Side-chain replacements in an antibody Fv against an AraC-type domain

The starting design is an antibody Fv modelled against the strands and loops of a bacterial AraC-type arabinose-binding/dimerisation domain-containing protein.

Target: MPRLIEQPVIVKAAGNKPKQIEEFVGRVNSGDESISIARMVSPGGWVEPAQTPDFREMSVVLKGTLQVETREGICEVKAGQAIVLEPGEWVRYSTPDPDGAEYIAVCTPAFSPETVHRDEES

Starting design: VH: EVQLVQSGAEVKKPGSSVKVSCKASGGSIRNQYISWVRQAPGQGLEWMGGILFVRDRANYAQKFQGRVTITADESTSTAYMELSSLRSEDTAVYYCARPIITTDPKTIWGQGTLVTVSS VL: NFMLTQPHSVSESPGKTVTISCTRSSGSIKRHRVYWYQQRPGSAPTTVIYRDDKRPSGVPDRFSGSIDSSSNSASLTISGLKTEDEADYYCQSEDNRTDDRVFGGGTKLTVL

Modelled complex:
Amino acid sequence: MPRLIEQPVIVKAAGNKPKQIEEFVGRVNSGDESISIARMVSPGGWVEPAQTPDFREMSVVLKGTLQVETREGICEVKAGQAIVLEPGEWVRYSTPDPDGAEYIAVCTPAFSPETVHRDEES
Amino acid sequence: EVQLVQSGAEVKKPGSSVKVSCKASGGSIRNQYISWVRQAPGQGLEWMGGILFVRDRANYAQKFQGRVTITADESTSTAYMELSSLRSEDTAVYYCARPIITTDPKTIWGQGTLVTVSS
Amino acid sequence: NFMLTQPHSVSESPGKTVTISCTRSSGSIKRHRVYWYQQRPGSAPTTVIYRDDKRPSGVPDRFSGSIDSSSNSASLTISGLKTEDEADYYCQSEDNRTDDRVFGGGTKLTVL
């Protein structure tokens, strides 16, 4: 039987600036533990702490550019593009362009604060 | 397409320093991490460290901590590796390399720079 | 800090298949990326496998990479061996938390 998710829930964002995170599917809104799906609306100049998550994260950029720093260099993910980060990869996300970015983030297993493993230092 | 061109061979005395350059051409290197890897005659590859150009942030293998300095000049698209307190064991070919990244799967290695340390 | 152990040499006939192992001494190989490099005499290395099992453009599909969590090892497999495959092969892995990177000792592949 299909389930309609009528409204997302707003989840608190990490980083230097307010960012809108709308969880449609995941541990908080739908109770799903196998996958989370969230819409991200990041302001220009947003940066979050680096992380080494236990989950796979896939991001599809709808508007603007998502900057993804890895140990291999920086990937700029533009509108119409996507990036896949495997579990255990060190990554730092940012949206440095003045217009920010809008993107969809999908995590498998579902995102949780206990599995994201953000770096604690500044 | 980015190419990495290194400075020429050098002969050095023990106790001195060497600075090898690695110039990127044919494209932007701004978002790239550049590694330095050496290979002594008849030996395997050994990672020394690297630098992320736009951040100007170097990291080093523990073995070389304190003896190696890696820097970058984004305006000339050039990375530098300086190895101090040279010993005969430091005789090697020194390579710069760009690791493959998700959006650019091509492997780029410099041609290598032979550094010979002899008394 | 960790080590990667490879066999010193392997040999096999043209048309056959060879597998080169790369065993990590500590930390889980599955949680870190593995790269494989080919080096012919007198030449700079080239990447034949990145991120465990992916091939750069231009690398033949007879090159494949795999991970075995139970033995904490990676493998490079070359099928349909050609004489041009004769080279030294190195694995590399890293500690994603500290960005420490390590090469294996290298394996000399002889085709004949």
């Amino acid at each position: 039987m299909p389930r309609l998710i009528e409204q997302p829930v707003i989840v608190k964002a990490a980083g230097n600036k307010p960012k809108q995170i709308e969880e449609f599917v995941g541990r908080v809104n739908s109770g799903d533990e196998s996958i989370s799906i969230a819409r991200m609306v990041s302001p220009g100049g947003w940066v979050e702490p680096a992380q080494t998550p236990d989950f796979r994260e896939m991001s599809v950029v709808l508007k603007g550019t998502l900057q993804v720093e890895t140990r291999e260099g920086i990937c700029e993910v533009k509108a119409g593009q996507a990036i896949v980060l495997e579990p255990g990869e060190w990554v730092r996300y940012s949206t440095p362009d003045p217009d920010g970015a809008e993107y969809i983030a999908v995590c498998t297993p579902a995102f949780s604060p206990e599995t994201v493993h953000r770096d604690e230092e500044s | 397409e980015v190419q990495l061109v290194q400075s020429g061979a050098e002969v050095k005395k023990p106790g001195s320093s060497v600075k090898v350059s690695c110039k990127a051409s044919g494209g932007s290197i701004r978002n790239q991490y550049i590694s330095w890897v050496r290979q002594a005659p008849g030996q395997g590859l050994e990672w020394m460290g690297g630098i992320l150009f736009v951040r100007d942030r170097a990291n080093y293998a523990q073995k070389f901590q304190g003896r190696v300095t890696i820097t970058a000049d984004e305006s000339t698209s050039t990375a530098y590796m300086e190895l101090s307190s040279l010993r005969s064991e430091d005789t090697a070919v020194y390579y710069c390399a760009r690791p493959i990244i998700t959006t650019d799967p091509k492997t780029i290695w410099g041609q290598g720079t032979l550094v010979t340390v002899s008394s | 800090n960790f080590m990667l152990t490879q066999p010193h040499s392997v040999s096999e006939s043209p048309g056959k298949t060879v597998t080169i192992s790369c065993t990590r001494s500590s930390g889980s190989i599955k949680r870190h990326r593995v790269y494989w490099y080919q080096q012919r005499p007198g030449s700079a290395p080239t990447t034949v496998i990145y991120r465990d099992d992916k091939r750069p453009s231009g690398v033949p599909d007879r090159f494949s990479g795999s991970i075995d969590s139970s033995s904490n090892s990676a493998s490079l497999t070359i099928s349909g061996l050609k004489t041009e495959d004769e080279a030294d092969y190195y694995c590399q892995s890293e500690d994603n938390r500290t960005d420490d990177r390590v090469f294996g000792g290298g394996t000399k592949l002889t085709v004949l």

Binder residues carry H: (heavy) or L: (light) and are numbered sequentially along each chain; target residues have no prefix. The heavy chain lies against E69, E72 and I74. CDR-L3 gathers around R71, while light-chain arginines form salt bridges with D54, E72 and E89. All structures and binding outcomes here are computed, not measured.

1. The first design replaces R with W at position L:101, where arginine hydrogen-bonds to the R71 backbone. The predicted verdict on binding is much worsened. No reliable pose emerges; a bulky, neutral ring may suit this site near acidic E72 poorly.

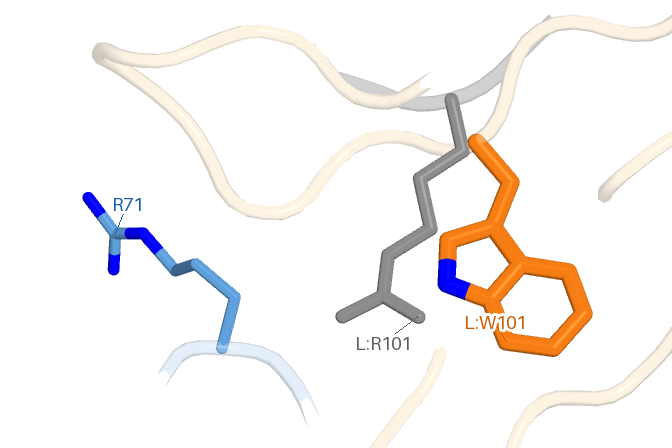
R to W at L:101, overlaid on the earlier pose, with the old side chain gray, the new orange and target R71 blue. Throughout, dashed lines are the polar contacts of just the one model drawn; only those that persist from model to model count as bonds in the text.

2. Y changes to D at position H:33, whose ring rests against E72. On this target, a large impairment is predicted. The complex cannot be modelled with confidence, plausibly because aspartate removes packing surface and brings negative charge toward a glutamate.

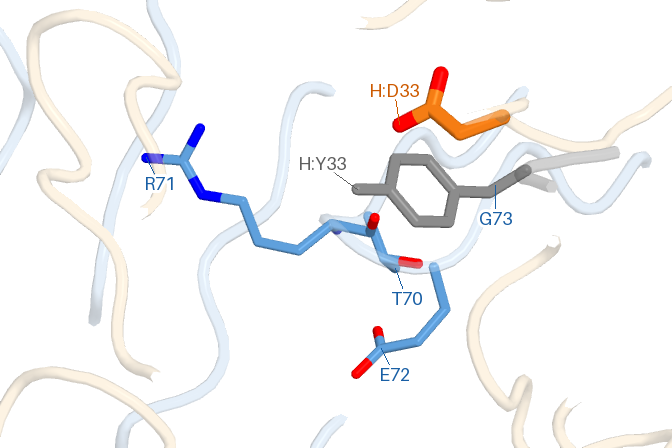
Y to D at H:33, with target T70, R71, E72 and G73.

3. R changes to Y at position L:101, the hydrogen-bond partner of the R71 backbone. Introducing tyrosine brings a steep decline in computed binding. The binder's placement is again uncertain, suggesting that a hydroxyl on a ring cannot substitute for a flexible, positive side chain.

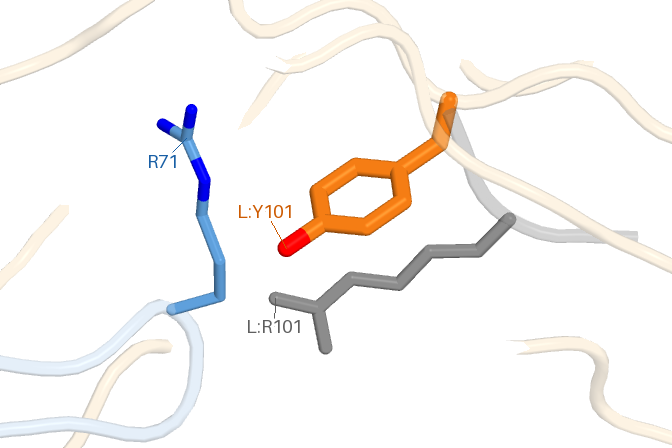
R to Y at L:101, with target R71.

4. N changes to H at position H:31, and V to L at H:54. The asparagine packs against I74 and shares a backbone hydrogen bond with it; the valine only grazes I74. The variant is predicted to perform on par with the baseline and is not kept. Histidine adds a hydrogen bond to E76 and leucine settles against I74, but hydrogen bonds lost from CDR-L3 may offset these gains.

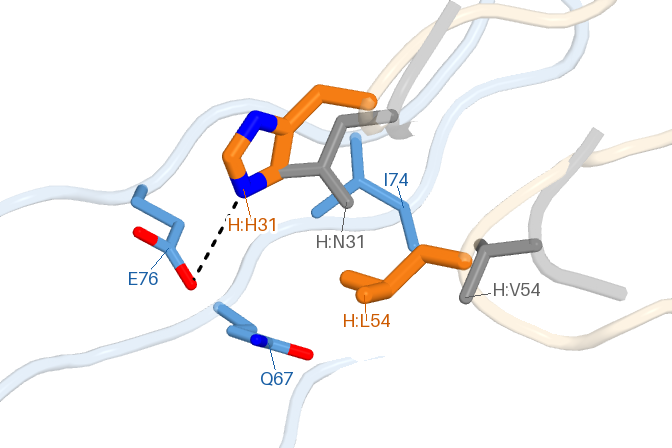
N to H at H:31 and V to L at H:54, with target Q67, I74 and E76.

5. N changes to Q at position L:96, which hydrogen-bonds to R71 through its own backbone and also to the backbone of G88. Relative to the baseline, this raises predicted affinity and is carried forward. Glutamine keeps the R71 bond, lies against G88 and E89, and bonds to the W90 backbone, while L:D99 gains a salt bridge with R71. The longer side chain probably lets the amide reach a better-placed partner.

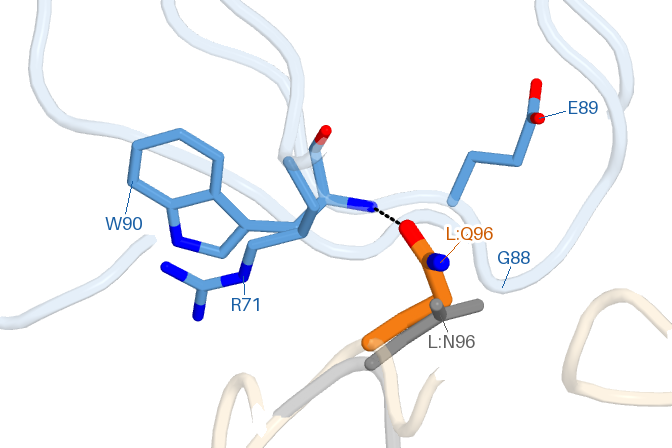
N to Q at L:96, with target R71, G88, E89 and W90.

6. K changes to L at position L:30, which has no lasting target contact, and R to H at L:51, which forms salt bridges with E72 and E89. With both replacements, engagement is expected to be enhanced, and this becomes the baseline. Leucine makes no stable contact, histidine only brushes E89, and L:R33 loses its E89 bridge, but L:Q96 gains packing on R71 and a hydrogen bond to E72. That rearrangement may outweigh the losses, though neither replacement can be credited alone.

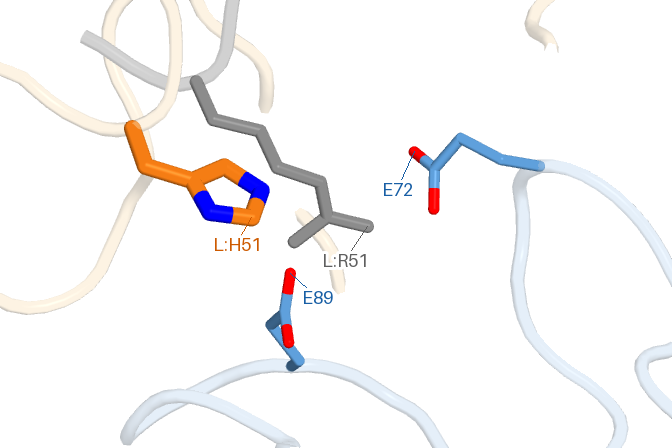
R to H at L:51, with target E72 and E89.

7. R changes to K at position L:97, which packs against and hydrogen-bonds to T52 while its backbone bonds to R71. The predicted verdict is steady binding, and arginine stays. Lysine preserves the packing and the backbone bond, so the T52 hydrogen bond appears dispensable.

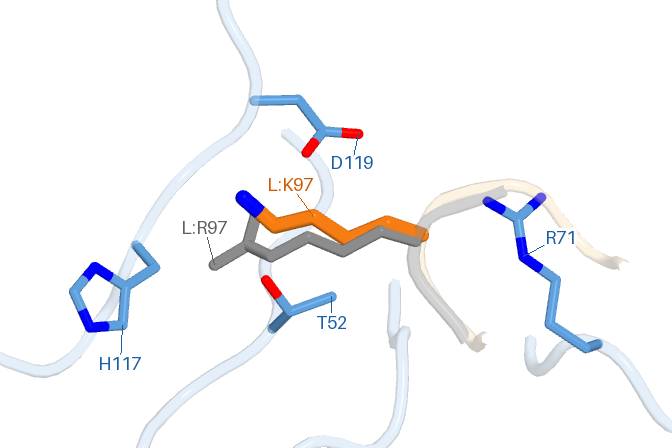
R to K at L:97, with target T52, R71, H117 and D119.

8. R changes to N at position L:31, Q to N at L:96, and R to Q at L:97. The old residues respectively pair with D54, span R71, E72 and the G88 to W90 loop, and contact T52 and R71. The prediction is a probable impairment, so the baseline stands. The D54 bridge disappears, L:N96 bonds to G88 instead of W90, and L:Q97 scarcely reaches R71. Reversing design 5 probably contributes, although the effects are not separated.

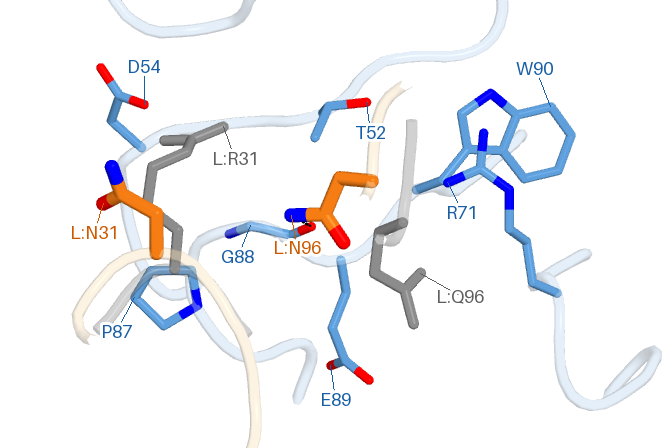
Q to N at L:96 and R to N at L:31, with target residues including D54, R71, G88 and W90.

9. N changes to V at position H:31, P to H at H:99, and R to H at L:33; the old residues touch I74, E72 and E86, respectively. Introducing the set produces a decline in predicted binding, and it is dropped. Both heavy-chain positions keep their contacts, and L:H33 hydrogen-bonds to E72 and E89, while L:Q96 loses its E72 bond and R71 packing. Reduced positive charge at L:33 is one possible cause.

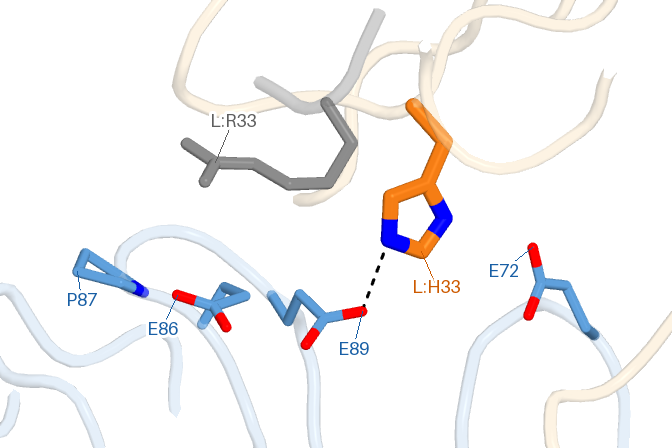
R to H at L:33, with target E72, E86, P87 and E89.

10. N changes to Y at position H:31, which lies against I74. The variant performs level with the baseline in the prediction and is not retained. Tyrosine keeps the I74 contacts and adds packing on E76. The hydrogen bond here joins two backbones, which may explain the tolerance for different side chains.

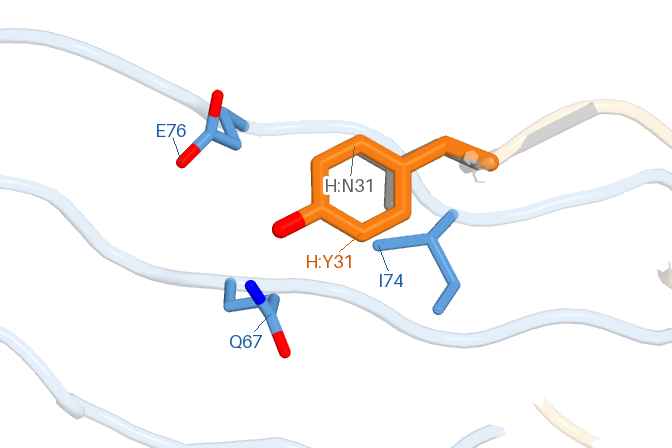
N to Y at H:31, with target Q67, I74 and E76.

11. K changes to Y at position H:106, and S to K at L:28; neither old residue consistently touches the target. The pair keeps predicted affinity at baseline and is set aside. The new side chains also lack stable contacts, which probably explains the small effect.

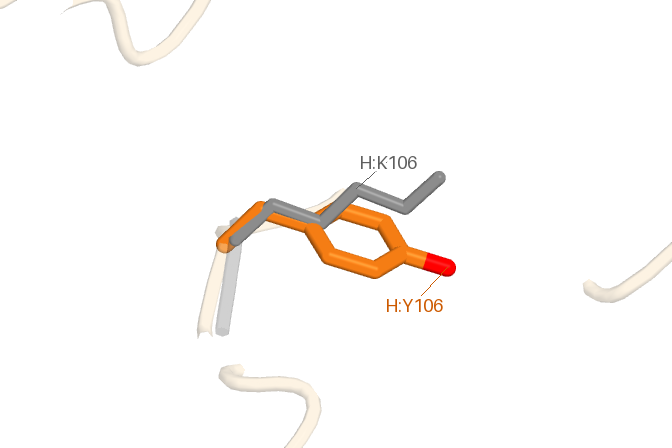
K to Y at H:106, with no target residue near enough to draw.

12. D changes to E at position L:99, which rests against R71. If the binder takes on glutamate, engagement is expected to be preserved, and the baseline is unchanged. Glutamate adds a salt bridge with R71, but H:R57 now lies near that same arginine, and their repulsion may cancel the benefit.

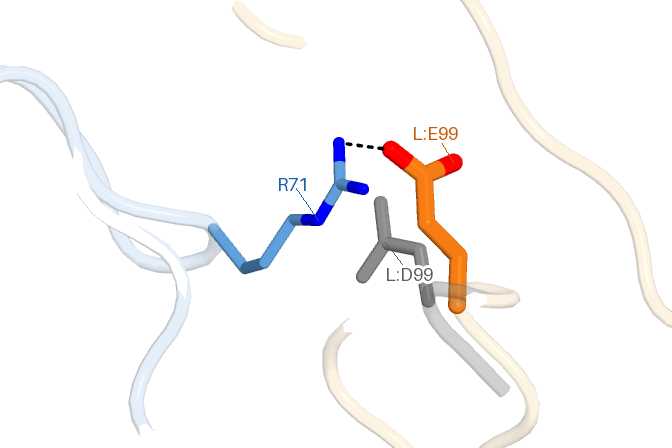
D to E at L:99, with target R71.

13. D changes to E at position H:104, E to D at L:94, and T to E at L:98. Beforehand, H:D104 has no regular contact, L:E94 sits near the like-charged E72, and L:T98 grazes R71. The computed verdict is improved binding, and all three join the baseline. L:D94 remains near E72 and neither new glutamate holds a contact, but salt bridges form from L:R33 to E89 and from L:D99 to R71. The benefit may be indirect and cannot be assigned to one replacement.

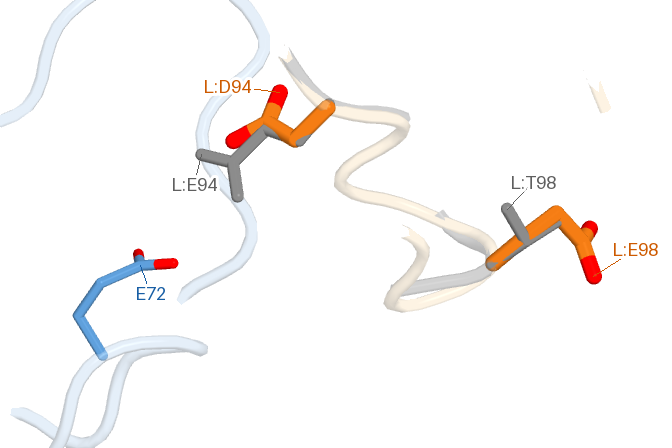
E to D at L:94 and T to E at L:98, with target E72.

14. R changes to P at position H:55, Q to N at L:96, and R to S at L:101. In the baseline, H:R55 pairs with E69, L:Q96 links R71 to the W90 loop, and L:R101 engages the R71 backbone and the charge of E72. A severe impairment is predicted, and none is kept. No dependable pose is available to interpret, but removing two positive charges from an acidic site while shortening the glutamine plausibly compounds the cost.

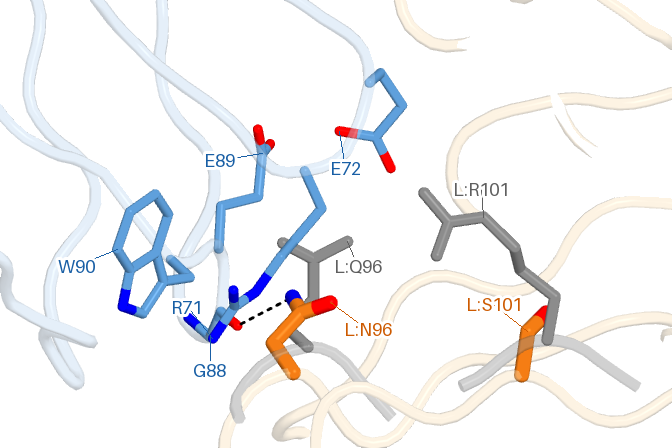
Q to N at L:96 and R to S at L:101, with target R71, E72, G88, E89 and W90.

15. R changes to Y at position L:33, which touches E86, bonds to the P87 backbone and pairs with E89. Introducing tyrosine gives a decline in modelled binding, so arginine remains. Tyrosine hydrogen-bonds to E86 and packs against both glutamates, but this apparently does not make up for a positive charge beside them.

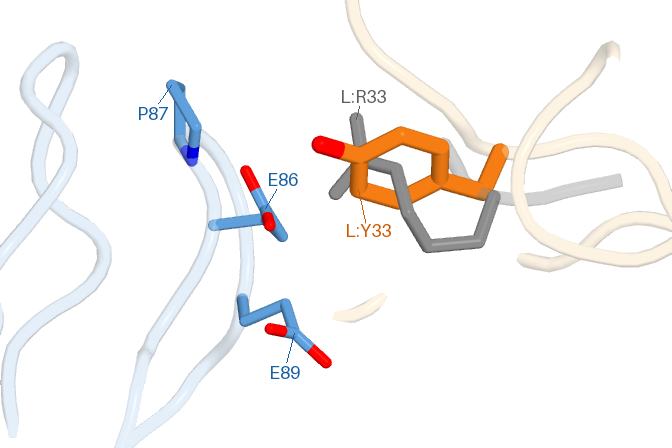
R to Y at L:33, with target E86, P87 and E89.

16. R changes to K at position L:101, which bonds to the R71 backbone and forms a salt bridge with E72. The variant is predicted to perform about as well as the baseline, which is retained. Lysine makes only glancing contact with either residue. Given the aromatic variants, this suggests that a flexible, positive side chain matters more than arginine's particular bonds.

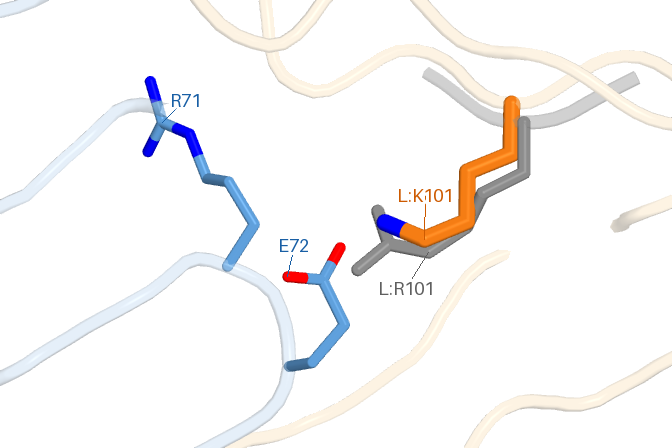
R to K at L:101, with target R71 and E72.

17. P changes to R at position H:99, D to Y at L:94, and R to D at L:101. The old residues all border E72, through packing, like-charge proximity and a salt bridge, respectively. Relative to the baseline, the set sharply lowers predicted affinity and is not adopted. H:R99 pairs with E72 and L:Y94 rests on R71 and E72, but L:D101 has no stable contact, H:I101 leaves E72, and L:R97 loses its R71 bond. Charge reversal at L:101 is a likely contributor, though it is not tested alone.

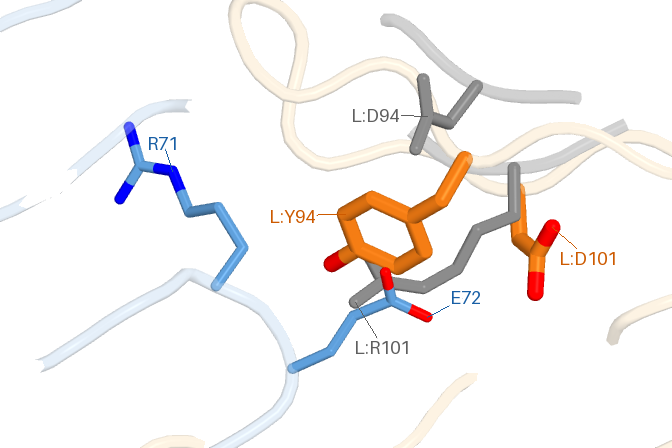
D to Y at L:94 and R to D at L:101, with target R71 and E72.

Design 13 is the best overall, with a confidently modelled interface and predicted binding far better than the start. It carries H:E104, L:L30, L:H51, L:D94, L:Q96 and L:E98.

Final design: VH: EVQLVQSGAEVKKPGSSVKVSCKASGGSIRNQYISWVRQAPGQGLEWMGGILFVRDRANYAQKFQGRVTITADESTSTAYMELSSLRSEDTAVYYCARPIITTEPKTIWGQGTLVTVSS VL: NFMLTQPHSVSESPGKTVTISCTRSSGSILRHRVYWYQQRPGSAPTTVIYHDDKRPSGVPDRFSGSIDSSSNSASLTISGLKTEDEADYYCQSDDQREDDRVFGGGTKLTVL

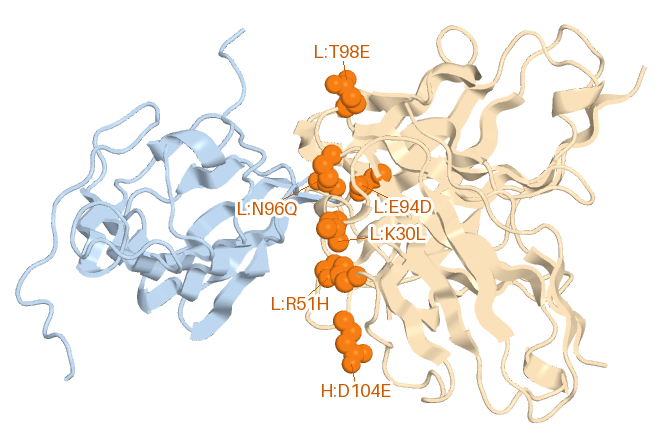
The final complex, with the target pale blue, the binder pale orange and side chains that differ from the start as orange spheres.

The predictions favor a binder that surrounds R71 and E72 and meets the target's acidic residues with positive charge: arginine or lysine at L:101 near E72, and arginine at L:33 near E86 and E89. Arginines at L:31 and H:55 pair with D54 and E69, although neither is varied alone. At L:96, glutamine, which reaches the W90 backbone, is preferred to asparagine, and either acidic residue at L:99 suits R71. H:Y33, H:P99 and H:I101 supply packing around E72, while H:31 holds I74 through its backbone and tolerates larger side chains.

The predictions disfavor aromatic rings at L:101, tyrosine at L:33 and aspartate at H:33, as well as the combinations placing serine or aspartate at L:101. They do not reward every added contact: reaching E76 brings no evident gain, and the salt bridges of L:51 are absent from the highest-ranked design.